# Fitting a nanobody to cytochrome c oxidase assembly factor 6

Oily rings and charged side chains make different demands: rings favor close packing away from water, while charges need partners if that water is removed. This site on cytochrome c oxidase assembly factor 6, from Debaryomycetaceae, presents both, on helices rich in aromatic residues, lysine and arginine.

Target sequence: MGLFSGLTEVTVAPDKAQRVKCWDKRDRFFQCLDEHYIDNSLDKKELAKVNDKCGEIKKEFEEDCAASWVKYFQEKRFNDLVRQRYIAKLESEGAQPLPFKIEGVKK

Starting nanobody sequence: QVKLEESGGGLVQAGGSLRLSCAASGSIFTLDTMGWFRQAPGKEREFVADIDLKDGFPYYADSVKGRFTIYRDNYKNTVYLQMNSLKPEDTAVYYCNAMSERDYDEYWGQGTQVTVSS

A model of the two together, with the target as the first chain:
Amino acid sequence: MGLFSGLTEVTVAPDKAQRVKCWDKRDRFFQCLDEHYIDNSLDKKELAKVNDKCGEIKKEFEEDCAASWVKYFQEKRFNDLVRQRYIAKLESEGAQPLPFKIEGVKK
Amino acid sequence: QVKLEESGGGLVQAGGSLRLSCAASGSIFTLDTMGWFRQAPGKEREFVADIDLKDGFPYYADSVKGRFTIYRDNYKNTVYLQMNSLKPEDTAVYYCNAMSERDYDEYWGQGTQVTVSS
């Protein structure tokens, strides 16, 4: 057998300790948004409230996460909220909701 | 551990179509999402689409909505990205991504090149 193999087949991101910090700060920031009823933290109309109510934890989240992840997580949170409300509305009306919401997020 | 293997990239004319595939193997039971990011030369990696592995619900970047469709095959642990109406600005290396919230794990494929000629 070859003495070494698999040297190039690495798909796991290496820095788990940093990822734990990033995702914990994400969750704390999102909890703050929830407590202050902020749905879309990237909406320009909400930025003053986000900074006023959640500015300290937002700064920590932005410091511990790469900028692309900061943007992605906030967009995904809003999309998930809209999805959850749409499904809940359909269920309260007795409808059989579609399995996907292809048109994306409504404002 | 989880391995992600992408395929389906290539060269295509503007207006054409490609289908990317990402097969996941290994300890896949804790994965929550699979999806695609892309990186064009000289640009930062950007999100394209992902799919929730429990309910199949897709999410798309605005730049690809209506042109790209993400879907999965539960039997093969494979996620597909159907790319229609391709534009030169879609040219990039496309990376498969998978994440486990429980385990704080993220996984990446090695990437597949998509080139859209005008």
């Amino acid at each position: 057998m070859g003495l070494f193999s698999g040297l190039t087949e690495v798909t796991v991101a290496p820095d788990k300790a940093q990822r734990v910090k990033c995702w914990d700060k994400r969750d704390r920031f999102f909890q703050c948004l929830d407590e202050h009823y902020i749905d879309n933290s990237l909406d320009k109309k909400e930025l003053a409230k986000v900074n006023d109510k959640c500015g300290e934890i937002k700064k920590e989240f932005e410091e511990d996460c790469a900028a692309s992840w900061v943007k992605y997580f906030q967009e995904k949170r809003f999309n998930d909220l809209v999805r959850q409300r749409y499904i809940a509305k359909l269920e309260s009306e007795g409808a059989q909701p579609l399995p996907f919401k292809i048109e994306g997020v409504k404002k | 551990q989880v391995k992600l293997e992408e395929s389906g990239g290539g060269l295509v004319q503007a207006g054409g179509s490609l289908r990317l595939s990402c097969a996941a193997s290994g300890s896949i039971f804790t994965l929550d999402t699979m999806g695609w990011f892309r990186q064009a030369p000289g640009k930062e990696r950007e999100f394209v689409a992902d799919i929730d592995l429990k309910d199949g619900f897709p999410y798309y970047a605005d730049s690809v909505k209506g042109r790209f469709t993400i879907y999965r095959d539960n039997y093969k642990n494979t996620v597909y990205l159907q790319m229609n109406s391709l534009k030169p600005e879609d040219t990039a290396v496309y990376y498969c991504n998978a994440m486990s919230e429980r385990d704080y794990d993220e996984y990446w494929g090695q990437g597949t090149q998509v080139t859209v000629s005008s």

All structures and binding effects here are computed, and however plausible, none is measured. Numbering runs sequentially along each chain, without an antibody scheme. Every substitution is made in the binder, on the best design so far, called the template. CDR1, CDR2 and CDR3 are the binder's variable loops.

## Trial 1

Problem. Glycine 56 to tryptophan (CDR2) accompanies glutamate 101 to arginine (CDR3). Gly56 grazes target Phe100; Glu101 packs against target Trp23 and forms a salt bridge with Arg26. Is this variant predicted to bind more tightly than the template?

Solution. No; predicted binding is far weaker, and no reliable pose emerges. Arg101 could repel target Arg26, or tryptophan could strain the loop.

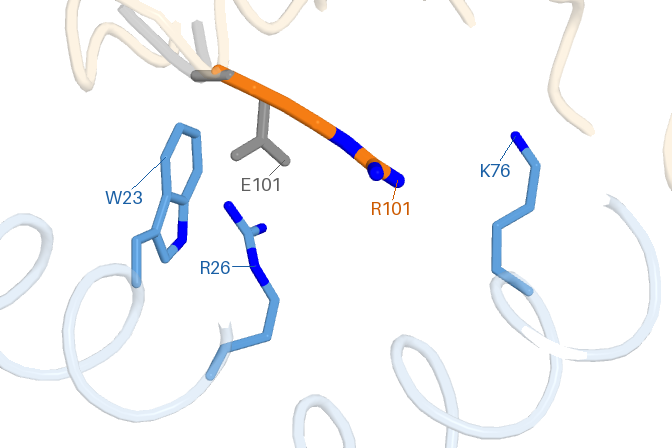
Glutamate 101 to arginine near target Trp23 and Arg26, with the old side chain gray, the new one orange and target residues blue. These views use one predicted model apiece and draw its polar contacts as dashes; the text counts only contacts that most of the models share.

## Trial 2

Problem. Tyr104, in CDR3, rests on target Val20 and Trp23, hydrogen-bonds to Asp24 and makes a backbone hydrogen bond with Arg19. Is there a predicted binding penalty from tyrosine 104 to valine?

Solution. None; it is a bonus, and this variant becomes the template. The pose shifts, and Val104 gives up the bond to target Asp24, keeps the other contacts and adds packing against Arg19. A compact hydrophobic group probably sits more snugly against this helix.

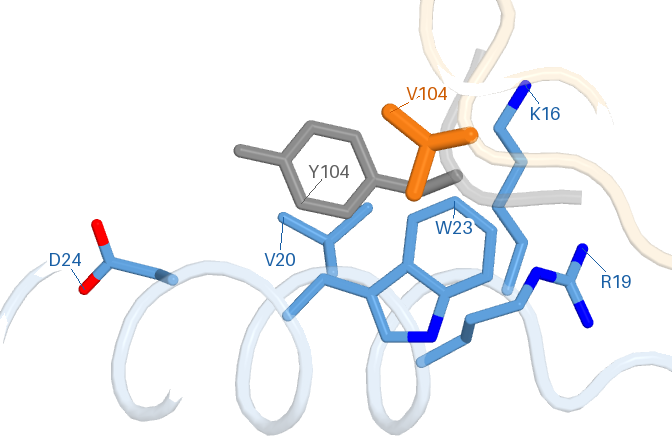
Tyrosine 104 to valine beside target Arg19, Val20, Trp23 and Asp24.

## Trial 3

Problem. Phenylalanine 57 to isoleucine (CDR2) comes with valine 104 to tyrosine. Phe57 lies against target Arg83, and Val104 against Arg19, Val20 and Trp23. Is this bad news for predicted binding?

Solution. Yes, very bad news. Ile57 still meets target Arg83, while Tyr104 regains Asp24 but loses its packing on Arg19. The pose moves, bringing binder Glu106 against target Pro14. Undoing trial 2 probably explains some of the loss; isoleucine's share is unknown.

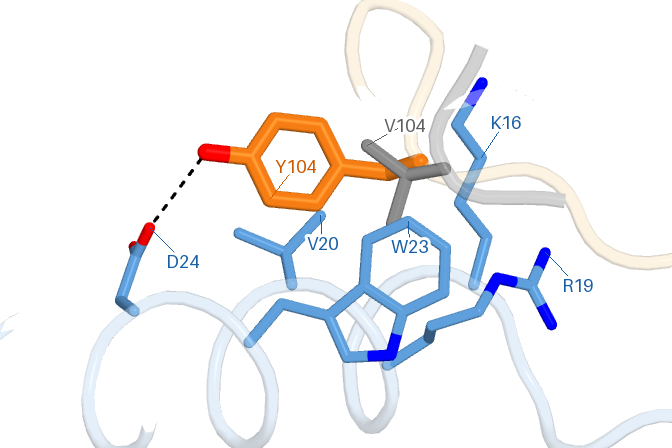
Valine 104 to tyrosine beside target Arg19, Val20, Trp23 and Asp24.

## Trial 4

Problem. Asp50, in CDR2, hydrogen-bonds to target Tyr72 and pairs with Lys76; Ser100, in CDR3, only brushes target Trp23. Is aspartate 50 to glutamate with serine 100 to phenylalanine a predicted gain, a loss or neutral?

Solution. Neutral, so the template stays. Glu50 preserves the polar contacts and packs against the same partners, while Phe100 hardly reaches target Trp23. The pose shifts and binder Asp105 loses its salt bridge to target Arg19, perhaps offsetting the added packing.

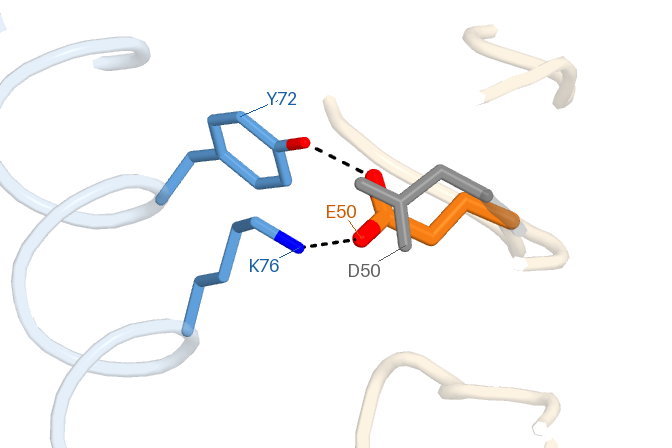
Aspartate 50 to glutamate beside target Tyr72 and Lys76.

## Trial 5

Problem. Asp50 engages target Tyr72 and Lys76, and Phe57 leans on target Arg83. How do aspartate 50 to serine and phenylalanine 57 to leucine together alter modelled recognition?

Solution. Recognition worsens sharply. In a shifted pose, Leu57 keeps the contact with target Arg83, but Ser50 merely skims Tyr72. Losing the hydrogen bond and the salt bridge to Lys76 is the likelier cause, though neither substitution is tested alone.

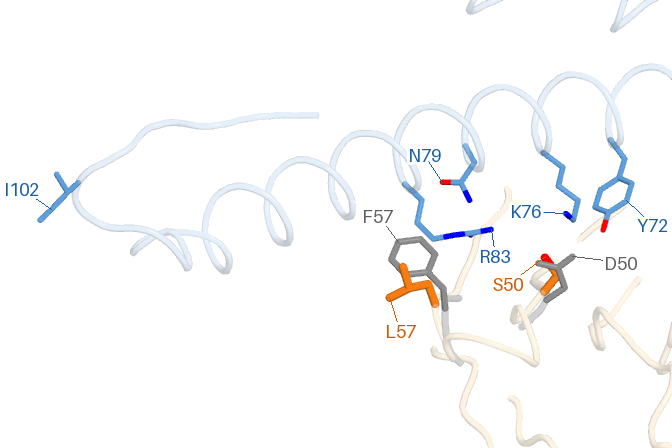
Aspartate 50 to serine and phenylalanine 57 to leucine near target Tyr72, Lys76 and Arg83.

## Trial 6

Problem. Asp52, in CDR2, scarcely contacts target Arg83. Does aspartate 52 to tryptophan tighten predicted binding?

Solution. No, it is essentially unchanged. Trp52 packs against target Lys76, Asp80 and Arg83, but the pose shifts and binder Tyr59 loses its packing on Lys76. The ring may simply trade one contact for another.

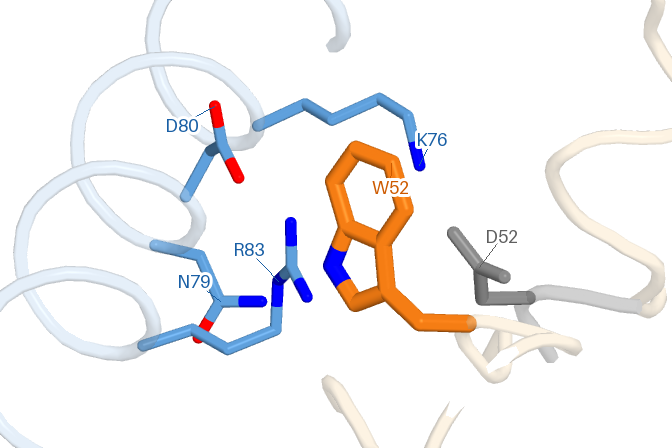
Aspartate 52 to tryptophan near target Lys76, Asp80 and Arg83.

## Trial 7

Problem. In CDR3, Asn97 grazes target Trp69, and Asp103 makes a backbone hydrogen bond with target Lys16. Is any binding penalty expected from asparagine 97 to tyrosine with aspartate 103 to glycine?

Solution. Yes, a large one, and the pose is uncertain. Tyrosine might crowd target Trp69, or glycine might loosen the loop; these possibilities cannot be separated.

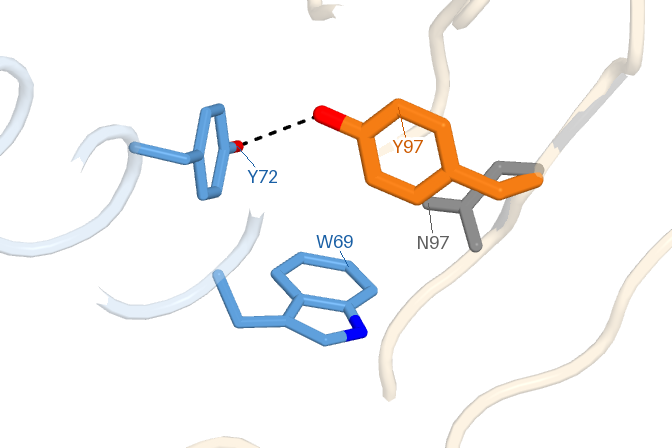
Asparagine 97 to tyrosine near target Trp69 and Tyr72.

## Trial 8

Problem. Ser100 has only marginal contact with target Trp23. Is serine 100 to tryptophan bad news for predicted binding?

Solution. Yes, it is bad news. Trp100 gets no better hold on target Trp23, although binder Asp55 gains packing on target Phe100. The contacts do not explain the loss.

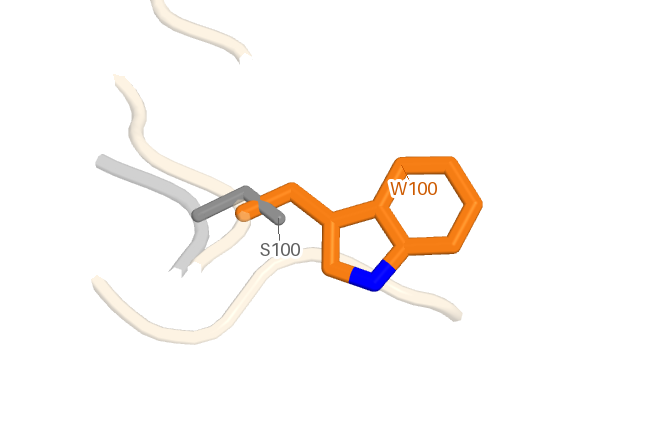
Serine 100 to tryptophan, with no target residue close enough to draw.

## Trial 9

Problem. In this template, Gly56 lightly brushes target Ile102. Label glycine 56 to serine as a gain, a loss or neutral for computed binding.

Solution. Neutral, and it is not kept. Ser56 brushes target Pro99 instead. This peripheral position seems to tolerate a small side chain without profiting from it.

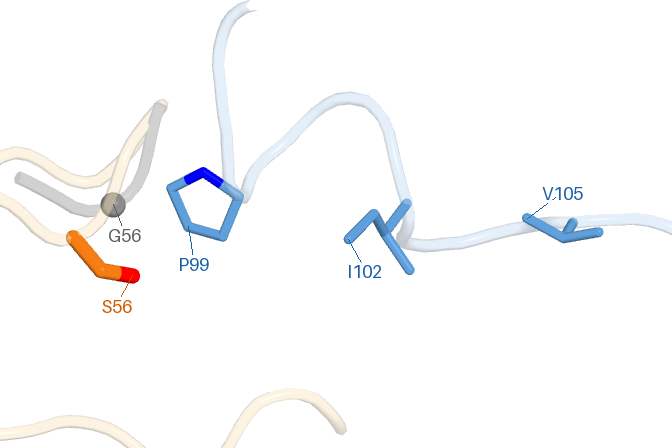
Glycine 56 to serine near target Pro99 and Ile102.

## Trial 10

Problem. Phe57 rests on target Arg83. Glu106, in CDR3, packs against target Arg19 and Trp69 and forms a salt bridge with Arg19. How do phenylalanine 57 to glutamate and glutamate 106 to aspartate alter predicted recognition?

Solution. Recognition improves, and both substitutions enter the template. Glu57 packs against target Arg83, where negative charge may help even though no salt bridge appears. Asp106 holds target Arg19 but leaves Trp69, and binder Val104 stops packing on Arg19. Either substitution could supply the gain.

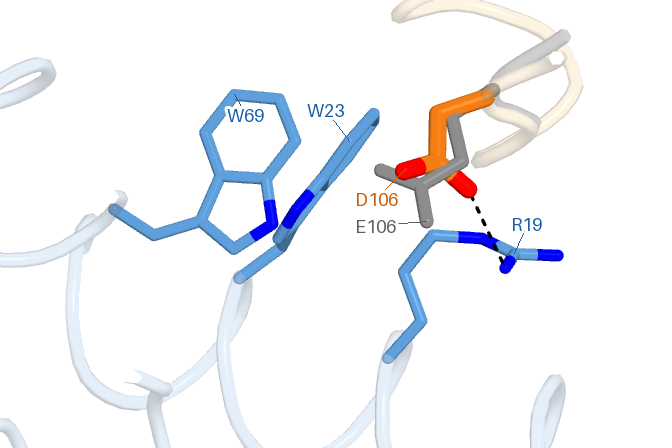
Glutamate 106 to aspartate near target Arg19 and Trp69.

## Trial 11

Problem. Asp103 makes a backbone hydrogen bond with target Lys16, and its CDR3 neighbor Asp105 pairs with target Lys16 and Arg19. Do aspartate 103 to glutamate and aspartate 105 to glutamate give tighter predicted binding?

Solution. No, it stays about the same, and neither is kept. The polar contacts survive, and Glu105 adds packing against target Lys16. These flexible basic partners probably accommodate either length of acid.

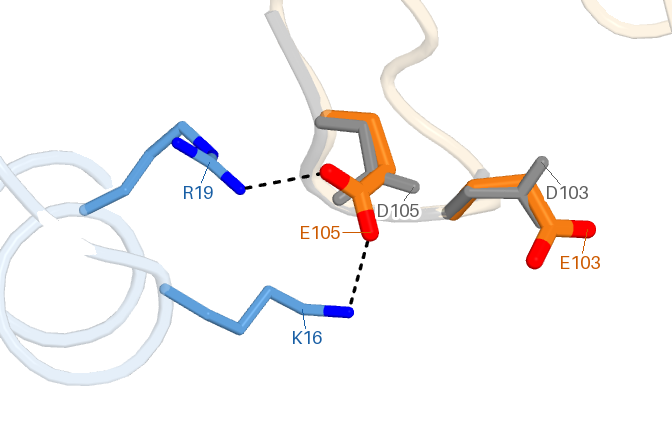
Aspartate 103 to glutamate and aspartate 105 to glutamate beside target Lys16 and Arg19.

## Trial 12

Problem. Met99, in CDR3, nestles among target Trp23, Trp69 and Tyr72, while Asp105 bridges target Lys16 and Arg19. Is there a predicted penalty from methionine 99 to leucine with aspartate 105 to glutamate?

Solution. None; predicted binding improves, and both are carried forward. Each keeps its partners, and a shift in pose brings binder Asp106 against target Trp69. Leucine, less flexible than methionine, may fit the rings better. Trial 11 hints that Glu105 contributes little, but does not isolate it.

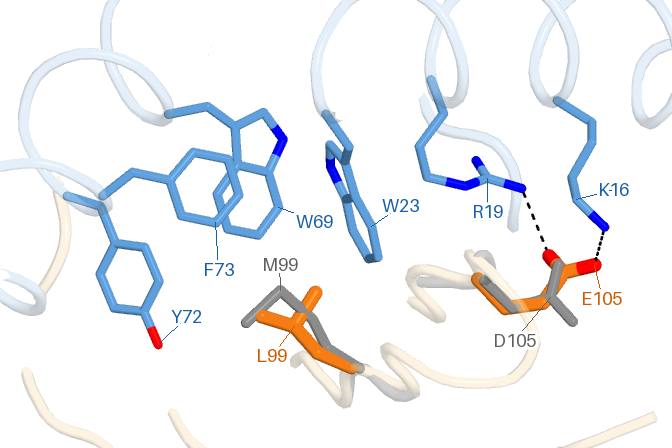
Methionine 99 to leucine and aspartate 105 to glutamate near target Lys16, Arg19, Trp23, Trp69 and Tyr72, with the old binder laid onto the new pose.

## Trial 13

Problem. Thr33, in CDR1, skims target Tyr72 and Lys76; Asp55, in CDR2, forms a salt bridge with target Arg83. Are threonine 33 to methionine and aspartate 55 to lysine bad news for modelled binding?

Solution. Yes, the loss is large. Met33 remains marginal, Lys55 finds no lasting partner, and the altered pose separates binder Leu99 from target Tyr72. Charge reversal beside target Arg83 is a plausible cause, although methionine may contribute.

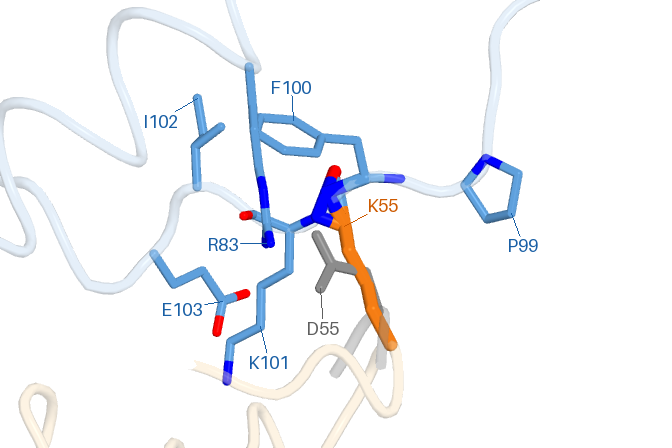
Aspartate 55 to lysine near target Arg83, Phe100 and Lys101.

## Trial 14

Problem. Asp106 touches target Arg19 and Trp69 and pairs with the arginine's charge. Is aspartate 106 to phenylalanine a predicted gain, a loss or neutral?

Solution. A large loss. Phe106 packs against target Arg19, Trp23, Trp69 and Phe73, but the salt bridge disappears. As the pose shifts, binder Leu99 leaves target Tyr72, and framework Arg45 loses a hydrogen bond to target Ser68. Extra packing apparently cannot repay the missing charge and disturbed fit.

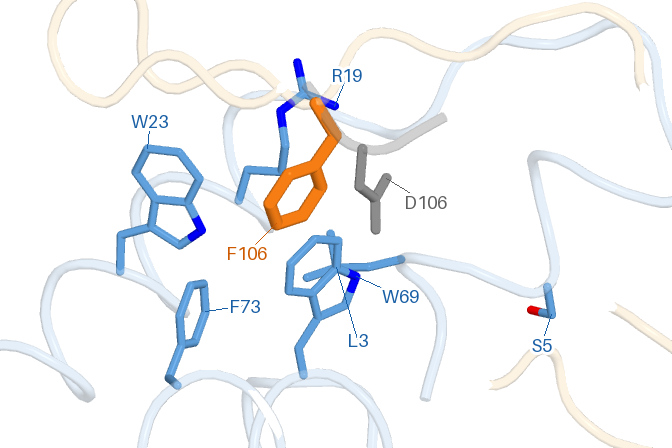
Aspartate 106 to phenylalanine among target Arg19, Trp23, Trp69 and Phe73.

## Trial 15

Problem. Asp32, in CDR1, has no persistent target contact, and Ser100 just grazes target Trp23. How do aspartate 32 to glutamate and serine 100 to valine alter computed recognition?

Solution. Recognition becomes much worse, with no trustworthy pose. The original contacts offer no explanation; either residue might help shape its loop.

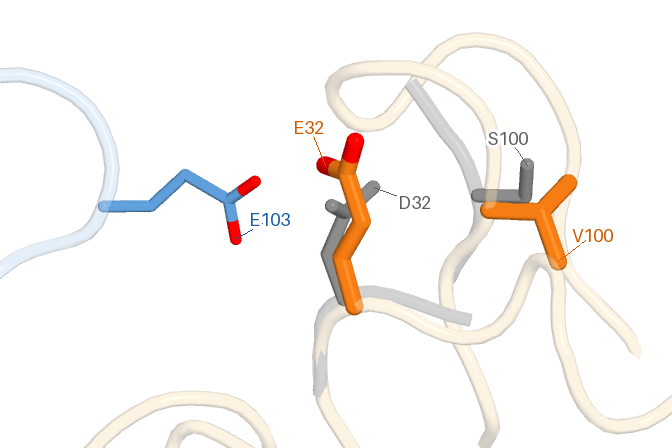
Aspartate 32 to glutamate and serine 100 to valine, laid onto the earlier design's pose, with target Glu103 drawn.

## Trial 16

Problem. Leu99 packs against target Trp23, Trp69 and Tyr72. Is the leucine 99 to valine variant expected to bind more tightly?

Solution. No; predicted binding is weaker. Val99 keeps the tryptophans but misses target Tyr72. In the shifted pose, binder Asn97 meets target Trp69, while binder Arg45 loses its bond to target Ser68. Valine is probably too short to span the rings.

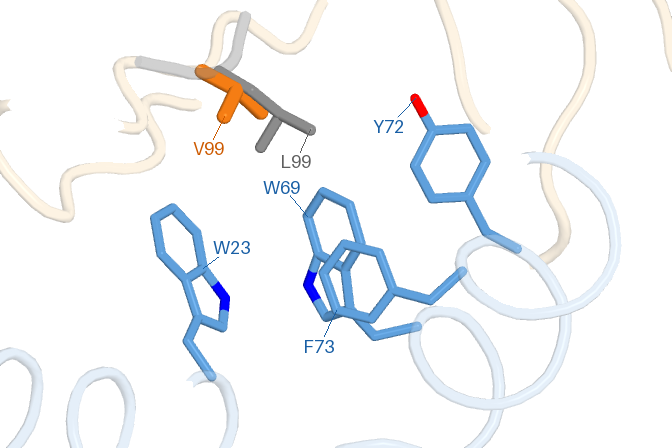
Leucine 99 to valine among target Trp23, Trp69 and Tyr72.

## Trial 17

Problem. Asp32 makes no stable contact with the target. Does aspartate 32 to asparagine carry a predicted binding penalty?

Solution. Yes, a severe one, and no dependable pose is found. Direct contacts cannot account for this. Aspartate's particular shape and charge may support the binder's loop conformation.

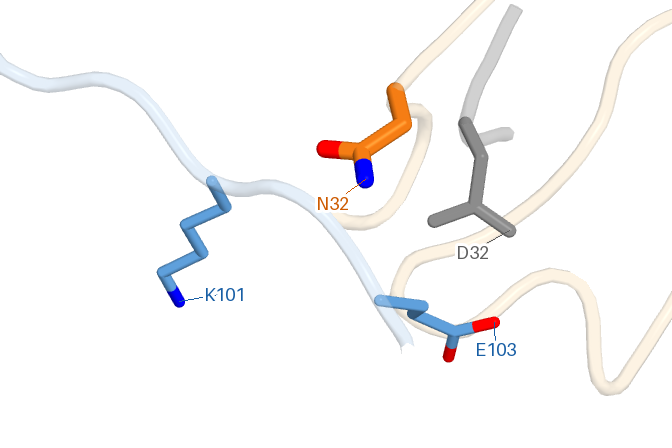
Aspartate 32 to asparagine, with target Lys101 and Glu103 drawn.

## Trial 18

Problem. Leu99 contacts target Trp23, Trp69 and Tyr72. Val104 now packs against target Lys16, Val20 and Trp23 and keeps its backbone bond with Arg19. Are leucine 99 to methionine and valine 104 to leucine bad news for predicted binding?

Solution. Yes, it weakens. The pose shifts: Met99 exchanges target Tyr72 for Phe73, and Leu104 loses its packing on target Lys16 and Val20. Binder Arg45 and Asp106 also let go of target Ser68 and Trp69, respectively. Either longer side chain could be spoiling a close fit.

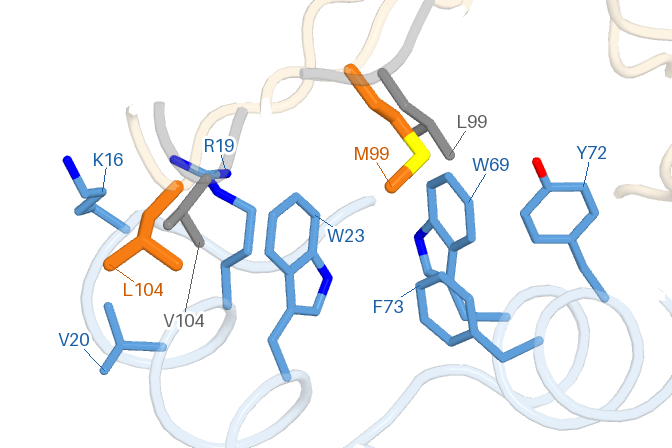
Leucine 99 to methionine and valine 104 to leucine near target Val20, Trp23, Tyr72 and Phe73.

## Trial 19

Problem. Asp32 lacks a regular target partner, while Tyr59, in CDR2, lies against target Glu75, Lys76 and Asn79. Is aspartate 32 to glutamate with tyrosine 59 to phenylalanine a predicted gain, a loss or neutral?

Solution. A large loss. Phe59 keeps the same neighbors and Glu32 finds none, but the pose moves, parting binder Arg45 from target Ser68 and binder Leu99 from target Tyr72. Trials 15 and 17 cast suspicion on position 32, without clearing the removal of tyrosine's hydroxyl.

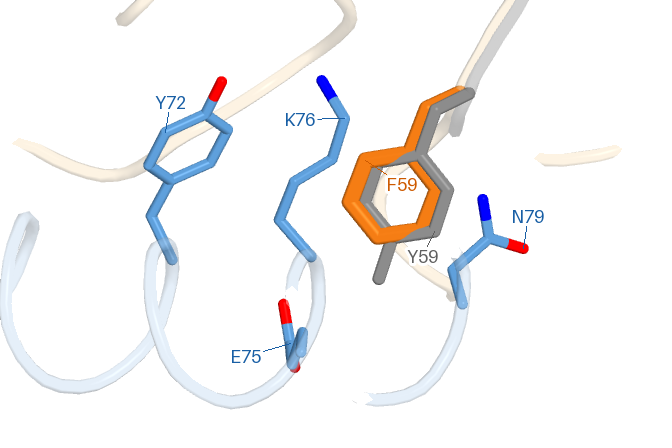
Tyrosine 59 to phenylalanine beside target Glu75, Lys76 and Asn79.

## The resulting design

The best design is the template from trial 12, carrying Glu57, Leu99, Val104, Glu105 and Asp106. Its interface is confidently modelled, and its predicted binding is far better than the starting nanobody's.

Final sequence: QVKLEESGGGLVQAGGSLRLSCAASGSIFTLDTMGWFRQAPGKEREFVADIDLKDGEPYYADSVKGRFTIYRDNYKNTVYLQMNSLKPEDTAVYYCNALSERDVEDYWGQGTQVTVSS

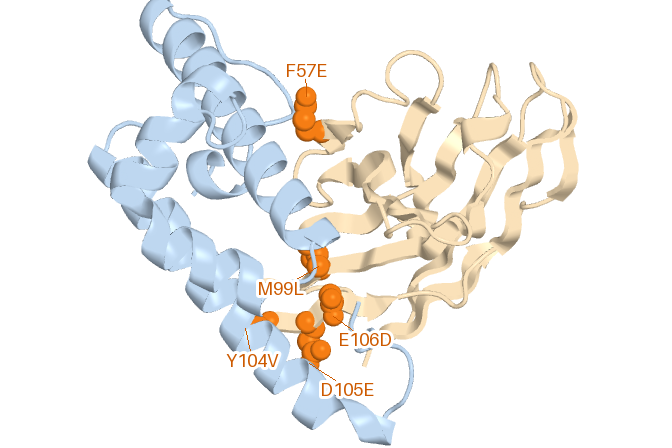
The final complex, with the target pale blue, the binder pale orange and side chains that differ from the start as orange spheres.

## What this target wants

The predictions favor a closely fitted hydrophobic center. Binder Leu99 spans target Trp23, Trp69 and Tyr72, where valine seems too short, and compact Val104 suits target Val20 and Trp23 better than tyrosine does. Framework Phe37, Phe47 and Trp108 add aromatic packing around target Trp69 and Tyr72, while binder Arg45 bonds to target Ser68 and binder Tyr59 covers target Glu75, Lys76 and Asn79.

Around that center, the predictions favor acids facing the target's positive charges: binder Asp50 with Lys76, Asp55 and Glu57 near Arg83, Glu101 with Arg26, Glu105 with Lys16 and Arg19, and Asp106 with Arg19. Much of this evidence comes from paired substitutions, so individual contributions remain uncertain.

They disfavor removing or reversing those charges, placing tryptophan at binder position 100, and replacing binder Asp32 despite its lack of steady contact. Large rings at binder positions 52 and 106 add packing without improving predicted binding, so new contacts are worth seeking only where the existing fit and salt bridges survive.